Shaping a nanobody against a tRNA-specific adenosine deaminase

How does a binder grip a surface that is largely greasy but edged with charge? On this tRNA-specific adenosine deaminase from Methanomicrobia, the site combines helix faces with loops rich in isoleucine, proline and glycine, and an arginine sits at its border. All structures and binding outcomes here are predictions from modeled complexes, not measurements.

The target sequence: MDRFMKSAIEEATKGLSEGGIPIGSVLVKESRIIGKGHNQRIQKSDPMAHAEIDCLRNAGRIGSYKDTVLYSTLMPCYLCAGAVVQFGIKKVVVGESRTFEGALQ

The starting nanobody: QVQLVESGGGLVQAGGSLRLSCAASGSFSSIYAMGWYRQAPGKQRELVAAIYSFGYIYYADSVKGRFTISRDNAKNTVYLQMNSLKPGDTAVYYCNLAAKARGESEAYWGQGTQVTVSS

Here is the predicted structure of the unmutated complex.
Amino acid sequence: MDRFMKSAIEEATKGLSEGGIPIGSVLVKESRIIGKGHNQRIQKSDPMAHAEIDCLRNAGRIGSYKDTVLYSTLMPCYLCAGAVVQFGIKKVVVGESRTFEGALQ
Amino acid sequence: QVQLVESGGGLVQAGGSLRLSCAASGSFSSIYAMGWYRQAPGKQRELVAAIYSFGYIYYADSVKGRFTISRDNAKNTVYLQMNSLKPGDTAVYYCNLAAKARGESEAYWGQGTQVTVSS
């Protein structure tokens, strides 16, 4: 298993141990994890607290997202896909063993 | 509307085995993960094992090599085979389902089943 996907799963499992929804994400640049997050919708009572959004917030302002790869344990929803497109993230790796290029369909 | 029904708990001597089952029913469209938590008297509930919809399995360090989680996807049922049981495994075991229901991602809990391991 890819080490970055393993880290995303570790984030998902952290969320699960908190009683939440086990979805995790990591953002990778130059073979380094620069952001991590997990679904916190239950923990924070926040419908917007998706794993990918949490991950991007934790990565912060990094100049450009173009050379990053987003790893997510589950296919991003429309909200998260919009963030991927808006930030120019070209590659998303999903835990169902698919790599997606460009905008998510 | 979503129900989790646990079974298989009971009293067993140290070194023995038990098999827990949890069947999920109701209106939900997809499952992210199913798992088992336990809570011993005076302790916080802890995640014991989980199986993700994509096949990844997690075990707590305290149960690795002794417990096995498995799933019957056709029946939305998760099992926990508990071997080499120790008195420290005594707890109420709760089934958990993380799933999408009525457009929302939610976590659902069973009623709990008592496991008691005598020395």
């Amino acid at each position: 298993m890819d080490r970055f996907m393993k880290s995303a799963i570790e984030e998902a499992t952290k969320g699960l141990s908190e009683g939440g929804i086990p979805i995790g994400s990591v953002l990778v640049k130059e073979s380094r994890i620069i952001g991590k997050g997990h679904n916190q919708r239950i923990q924070k009572s926040d419908p917007m607290a998706h794993a990918e959004i949490d991950c991007l917030r934790n990565a912060g302002r990094i100049g450009s997202y173009k050379d990053t790869v987003l790893y997510s344990t589950l296919m991003p929803c429309y909200l998260c896909a919009g963030a991927v497109v808006q930030f120019g993230i070209k590659k998303v790796v999903v835990g169902e063993s698919r790599t997606f290029e460009g905008a998510l369909q | 509307q979503v129900q989790l029904v646990e079974s298989g708990g009971g009293l067993v001597q140290a070194g023995g085995s038990l098999r827990l089952s949890c069947a999920a029913s109701g209106s939900f469209s997809s499952i992210y993960a199913m798992g088992w938590y336990r809570q011993a008297p005076g302790k916080q509930r802890e995640l014991v094992a989980a199986i993700y919809s994509f096949g990844y399995i997690y075990y707590a360090d305290s149960v690795k090599g002794r417990f096995t989680i498995s799933r019957d996807n056709a029946k939305n049922t998760v099992y926990l085979q508990m071997n080499s049981l120790k008195p420290g495994d005594t707890a109420v075991y709760y089934c958990n389902l993380a799933a999408k229901a009525r457009g929302e991602s939610e976590a659902y809990w069973g009623q709990g089943t008592q496991v008691t391991v005598s020395s």

Numbering is sequential along each chain, not by an antibody scheme. Each trial alters the running best, initially the starting nanobody. Swapped residues always belong to the binder, and the residues they touch belong to the target.

What happens when Phe54 goes to Leu and Tyr58 to Lys? These CDR2 rings rest on the target's Ile9 and Thr13, respectively. The pair is predicted to be severely damaging. No reliable binding arrangement emerges, and neither swap can be blamed individually.

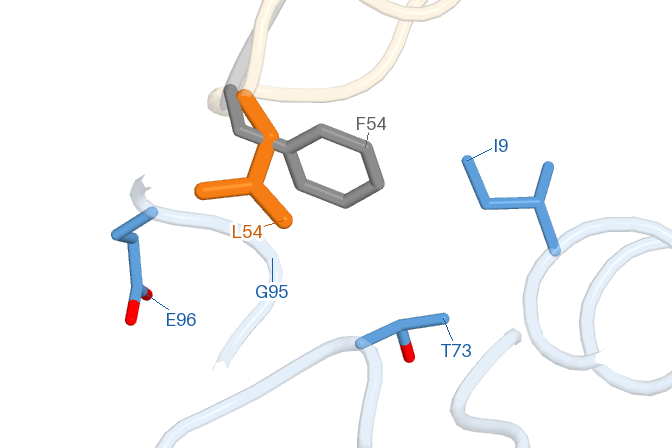
Phe54 to Leu, overlaid on the earlier pose near Ile9, Thr73, Gly95 and Glu96, with the old side chain gray, the new orange and target residues blue. In every panel, a dashed line is a polar contact in that particular model; some don't hold up in repeat predictions, and the text doesn't count them.

How does Tyr52 to Phe fare? This CDR2 tyrosine touches Ala12 and Pro22 and hydrogen-bonds to Thr13, including its backbone. The swap is predicted to be tolerated, but is not kept. Phe52 loses the hydrogen bonds while contacting Ala12, Thr13, Leu16 and Pro22, so nonpolar contact may compensate.

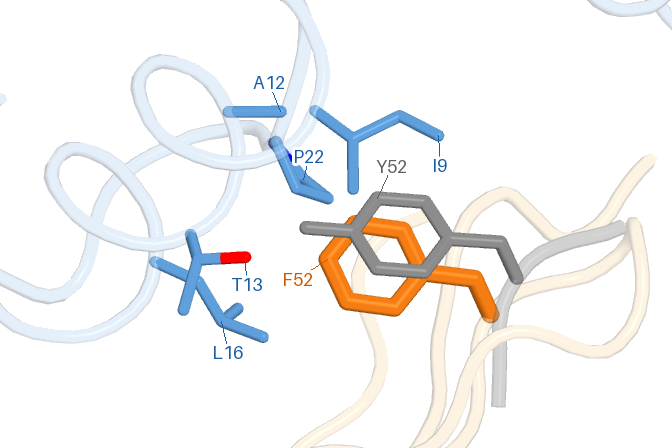
Tyr52 to Phe beside target Ala12, Thr13, Leu16 and Pro22.

What about Glu106 to Gln in CDR3? The glutamate only grazes Ile21 and Ile42. The prediction is essentially no change, and Glu106 stays. Glutamine still brushes Ile21, suggesting that this charge contributes little here.

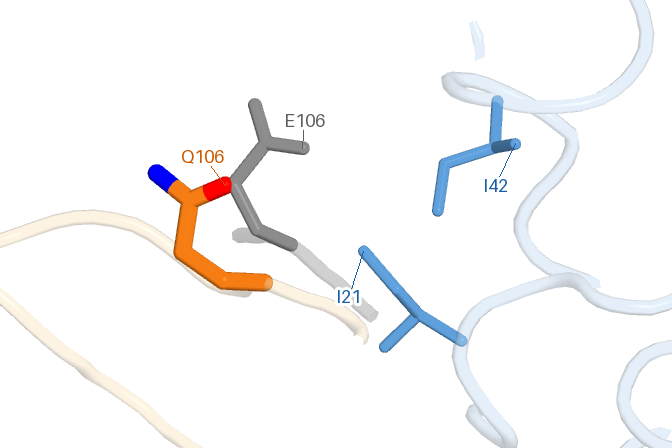
Glu106 to Gln near target Ile21 and Ile42.

What does Phe54 to Leu do alone? The original ring lies against Ile9. This swap is predicted to be clearly advantageous and joins the running best. The pose shifts, and Leu54 meets Met5, Ile9 and Gly95. Binder Tyr52 gains Ile9, Tyr56 gains Lys6 and Lys100 gains Leu74, while Tyr32 and Ser105 leave Ile21. A smaller, branched side chain probably lets CDR2 settle better. The earlier paired loss now points to Lys58, alone or in combination.

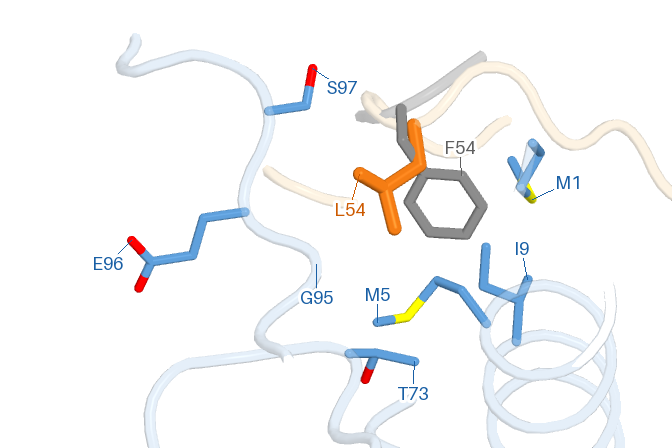
Phe54 to Leu near target Met5, Ile9 and Gly95, with the old binder overlaid on the new pose.

Does Ser27 to Ala matter? This CDR1 serine makes only glancing contact with the target's Ala103. The swap is predicted to be tolerated and is not retained. Alanine has no lasting contact, as suits a peripheral position.

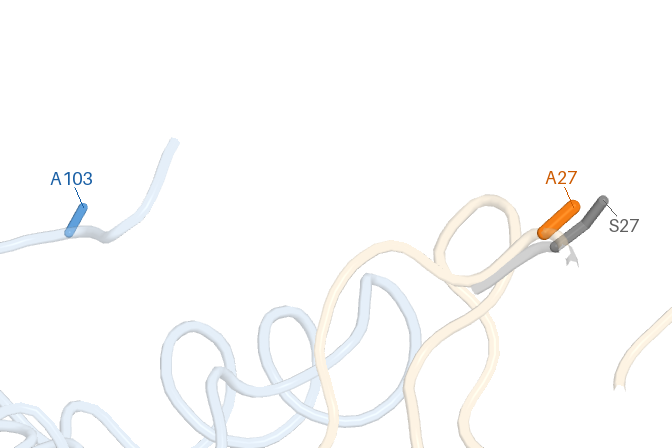
Ser27 to Ala near target Ala103.

What follows from Tyr56 to Leu? The CDR2 tyrosine lies along the target's Lys6, Ile9 and Glu10. Here the prediction is severely damaging. The complex no longer models convincingly, perhaps because leucine cannot reproduce tyrosine's fit along this partly charged helix face.

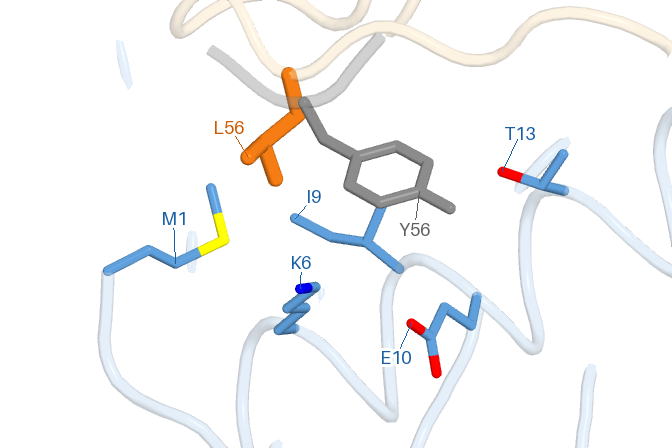
Tyr56 to Leu, overlaid on the earlier pose beside target Lys6, Ile9 and Glu10.

And Tyr56 to Phe, which removes only the hydroxyl from the ring touching those same residues? It too is predicted to be severely damaging, with no dependable pose. A ring alone seems insufficient. The hydroxyl may suit the polar surroundings, though no modeled hydrogen bond explains its importance.

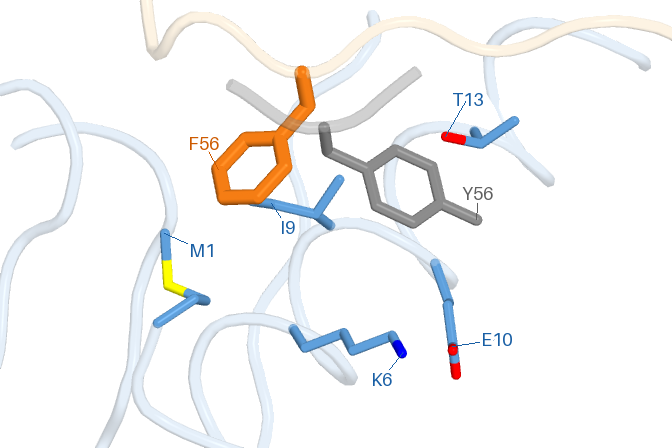
Tyr56 to Phe beside target Lys6, Ile9 and Glu10.

How do Tyr32 to Phe and Ser105 to Asp work together? Tyr32 in CDR1 contacts Pro22, Ile23 and Leu74, while Ser105 in CDR3 touches Ile23 and hydrogen-bonds through its backbone to Arg41. The pair is predicted to be clearly advantageous, and both are carried forward. Phe32 adds Ile21, Asp105 keeps serine's contacts, and binder Lys100 leaves Leu74. Phenylalanine plausibly suits the greasy patch and aspartate the nearby positive charge, but the credit cannot be divided.

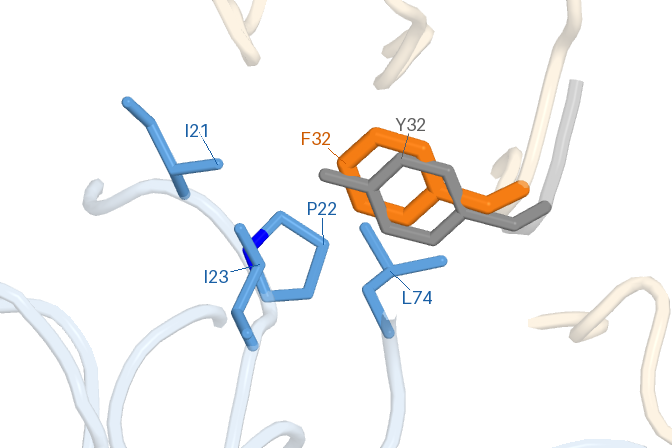
Tyr32 to Phe among target Ile21, Pro22, Ile23 and Leu74.

What if Phe32 returns to Tyr while Glu104 goes to Arg? Phe32 covers Ile21, Pro22, Ile23 and Leu74, and Glu104 in CDR3 forms a salt bridge with Arg41. The combination is predicted to be severely damaging. Tyr32 misses Pro22, Arg104 finds no steady partner, and a salt bridge from binder Glu106 to Arg41 also disappears. Repulsion between arginines is a likely contributor, though the restored hydroxyl may share the blame.

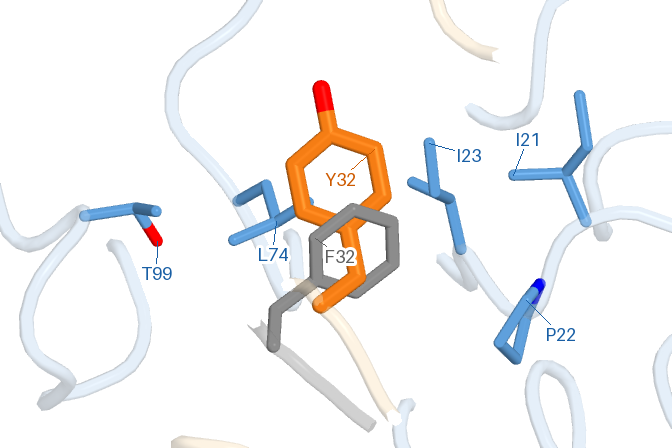
Phe32 to Tyr among target Ile21, Pro22, Ile23 and Leu74.

What comes of Tyr58 to Ala with Ala107 to Ile? Tyr58 leans on Thr13, and Ala107 in CDR3 on Ile21. Together they are predicted to be tolerated, leaving the running best unchanged. Ala58 scarcely reaches Thr13, whereas Ile107 spans Gly20 and Ile21, and framework Tyr37 gains a hydrogen bond to the target's Ser17 backbone. A loss and a gain may cancel.

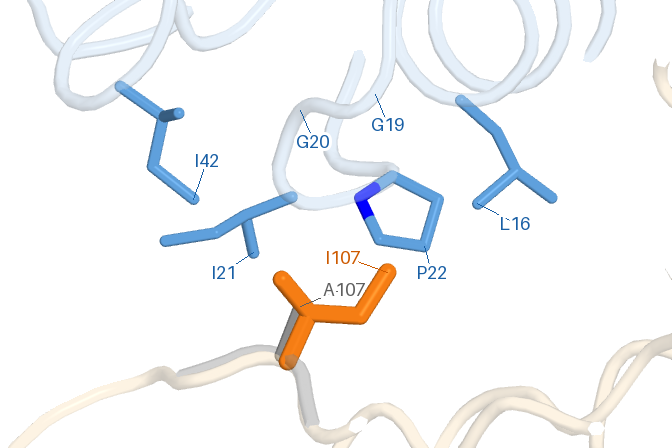
Ala107 to Ile beside target Gly20 and Ile21.

What is the effect of Phe32 to His with Asp105 to Ser? Phe32 occupies the patch of Ile21, Pro22, Ile23 and Leu74, while Asp105 touches Ile23 and bonds through its backbone to Arg41. The predicted effect is plainly damaging. His32 hydrogen-bonds to the Pro22 backbone and reaches Thr73 but gives up both isoleucines, and Ser105 also leaves Ile23. The new bond apparently cannot repay the pair's lost nonpolar contact or charge.

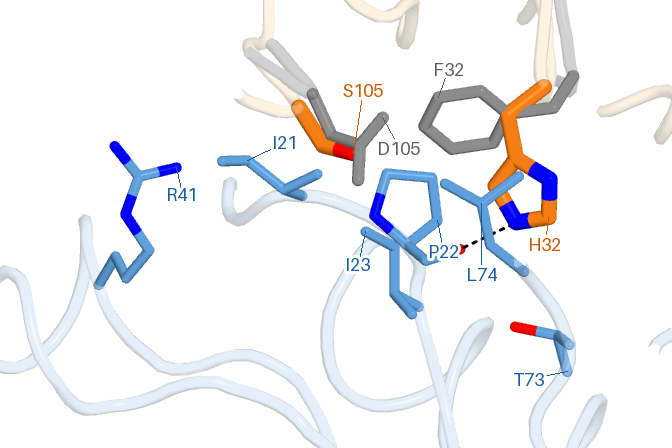
Phe32 to His and Asp105 to Ser near target Ile21, Pro22, Ile23 and Arg41.

How does the helix receive Tyr56 to Trp? In the running best, Tyr56 rests on Ile9. The swap is predicted to be severely damaging. Trp56 keeps Ile9 and adds Thr73, but binder Tyr52 and Leu54 both lose Ile9, and Glu106 loses its salt bridge. The larger ring seems to displace its neighbors, again suggesting a fit specific to tyrosine.

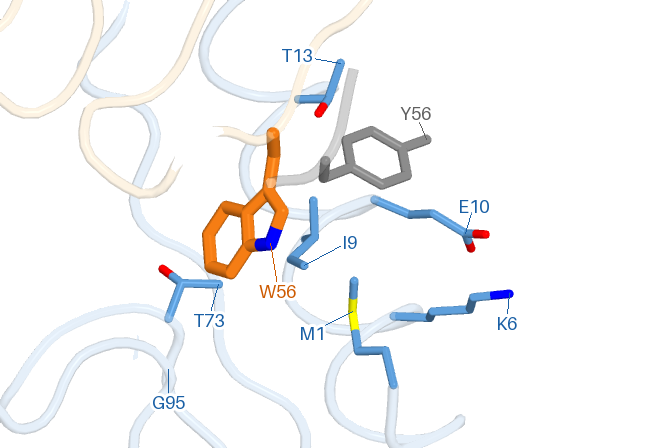
Tyr56 to Trp near target Lys6, Ile9 and Thr73.

Where do Leu54 to Tyr and Ala98 to Val lead? Leu54 contacts Ile9, Gly95 and Glu96, and Ala98 in CDR3 sits against Pro22. Severe damage is predicted. Tyr54 loses Gly95, Val98 adds Ile21, and binder Phe32 and Asp105 both slip off Ile23. Extra bulk at either position could unseat the interface.

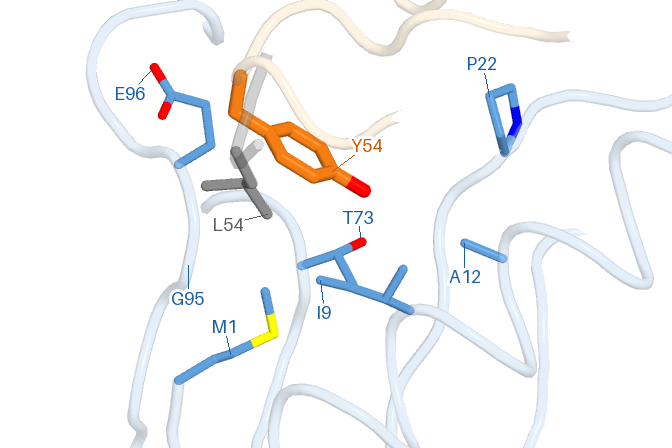
Leu54 to Tyr near target Ile9, Gly95 and Glu96.

What does Ala107 to Ile do by itself? The alanine touches only Ile21. This swap is predicted to be clearly advantageous and enters the running best. Ile107 covers Gly20 and Ile21, and binder Leu54 gains Thr73, although Trp109 leaves Ile42. Isoleucine probably fills space over the glycine-rich loop. The comparison also suggests that Tyr58 to Ala canceled this benefit earlier.

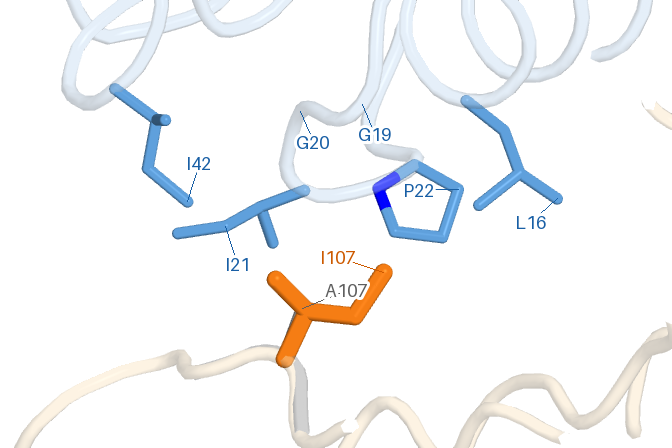
Ala107 to Ile near target Gly20, Ile21 and Ile42.

How does Glu106 to Gln fare now that the glutamate forms a salt bridge with Arg41? Again it is predicted to be tolerated, and Glu106 remains. Gln106 merely skims Ile21, and binder Trp109 loses Gly19. This bridge looks dispensable, perhaps because binder Glu104 also pairs with Arg41.

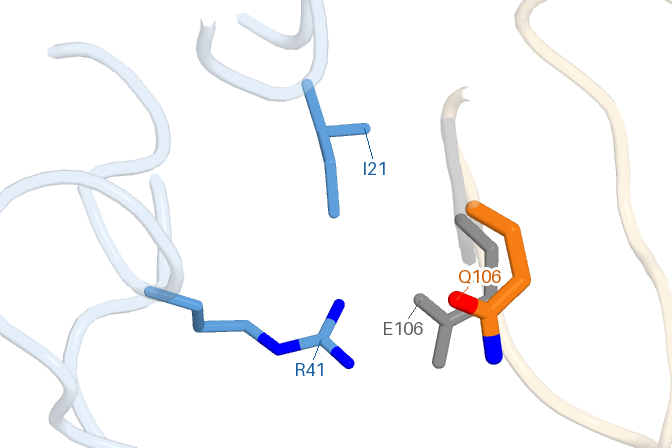
Glu106 to Gln near target Ile21 and Arg41.

What about Phe32 to Glu with Tyr58 to Gly? One ring covers Ile21, Pro22, Ile23 and Leu74, the other Thr13. The pair is predicted to be severely damaging, and no credible pose results. Burying charge in a greasy patch is probably costly, but glycine also removes a contact and may loosen CDR2.

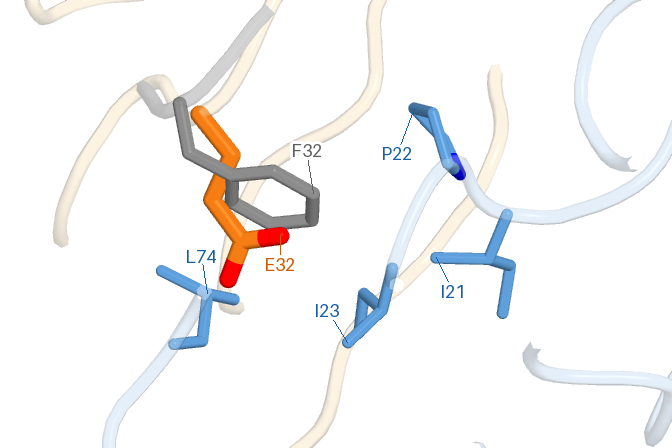
Phe32 to Glu, overlaid on the earlier pose among target Ile21, Pro22, Ile23 and Leu74.

What does Asn96 to Arg bring? At the base of CDR3, the asparagine just brushes Leu16. The swap is predicted to be severely damaging, leaving the binding arrangement uncertain. So faint a contact does not explain the loss, though a long, charged side chain may not fit there.

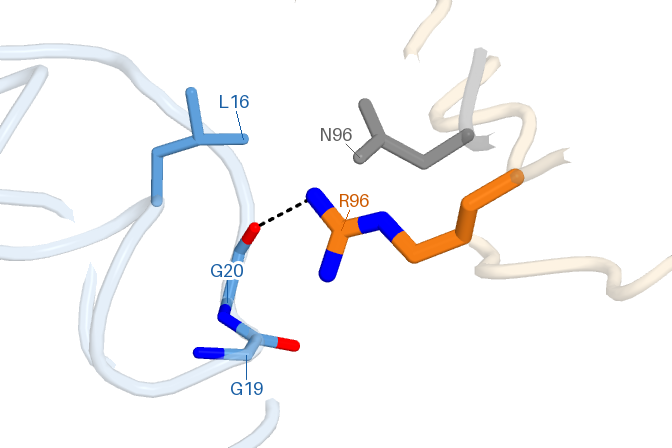
Asn96 to Arg near target Leu16, Gly19 and Gly20.

How does Asp105 to Met turn out? The aspartate touches Ile23, with its backbone bonded to Arg41. Severe damage is the prediction. Met105 keeps both contacts and adds Ile21, but binder Phe32 loses Ile21 and Ile23. Methionine may crowd the ring off its patch, and it removes negative charge near Arg41.

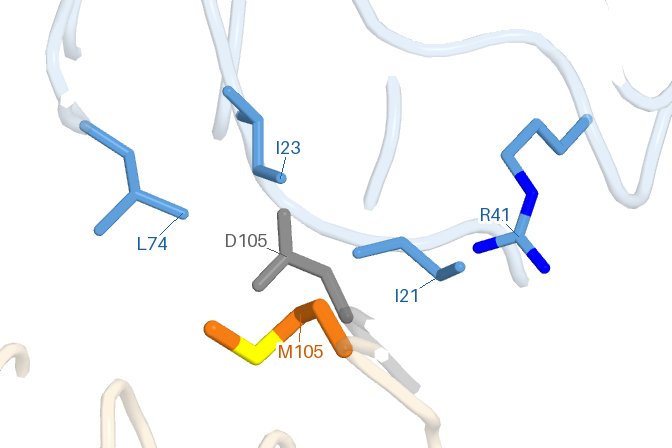
Asp105 to Met near target Ile21, Ile23 and Arg41.

What happens with Ala98 to Tyr, where a methyl group meets Pro22? The swap is predicted to be severely damaging, and the model finds no trustworthy placement. There is probably too little room, consistent with the earlier loss involving Val98.

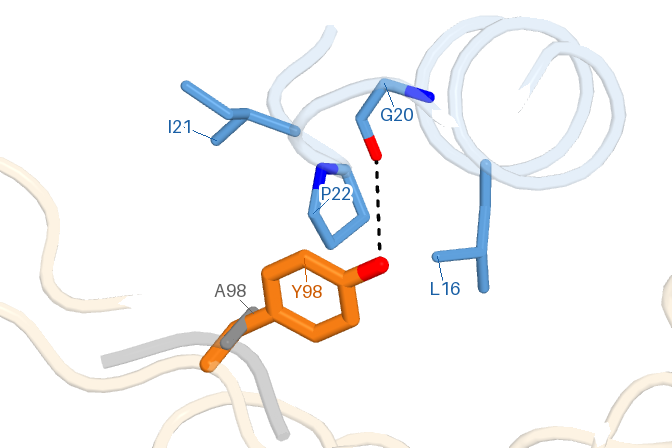
Ala98 to Tyr near target Leu16, Ile21 and Pro22.

The overall best design carries Tyr32 to Phe, Phe54 to Leu, Ser105 to Asp and Ala107 to Ile. It is predicted to bind far better than the start, with moderate confidence in the modeled interface.

Its sequence: QVQLVESGGGLVQAGGSLRLSCAASGSFSSIFAMGWYRQAPGKQRELVAAIYSLGYIYYADSVKGRFTISRDNAKNTVYLQMNSLKPGDTAVYYCNLAAKARGEDEIYWGQGTQVTVSS

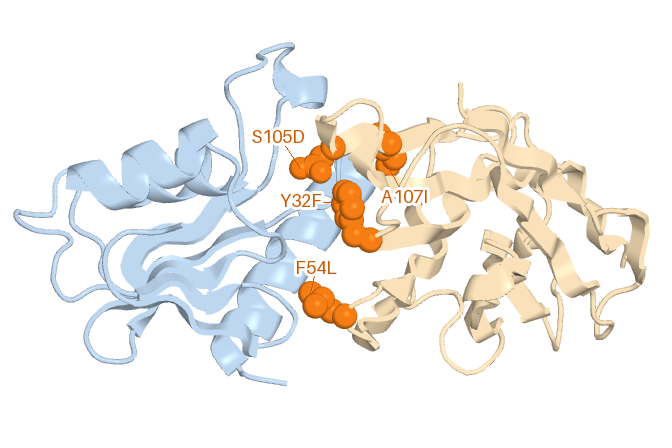
The final complex, target pale blue and binder pale orange, with side chains that differ from the start as orange spheres.

So what does this target want? The predictions favor closely fitted nonpolar side chains: binder Phe32 on the target's Ile21, Pro22, Ile23 and Leu74, a small Ala98 against Pro22, and Ile107 over Gly20 and Ile21. Along the helix bearing the target's Ile9 and Thr13, they favor leucine at binder position 54, tyrosine specifically at 56, tyrosine or phenylalanine at 52, and probably tyrosine at 58. Framework Tyr37 and Leu47 also hold the target's Leu16, though neither is varied.

Near the target's Arg41, the favored designs carry Glu104 and Asp105, while the charge at binder position 106 appears optional. The predictions argue against bulk at 98, arginine at 96 and methionine at 105. Paired swaps also caution against polar groups at 32, tyrosine at 54 and positive charge at 58 or 104. An added contact seems to help only when the main neighboring contacts stay in place.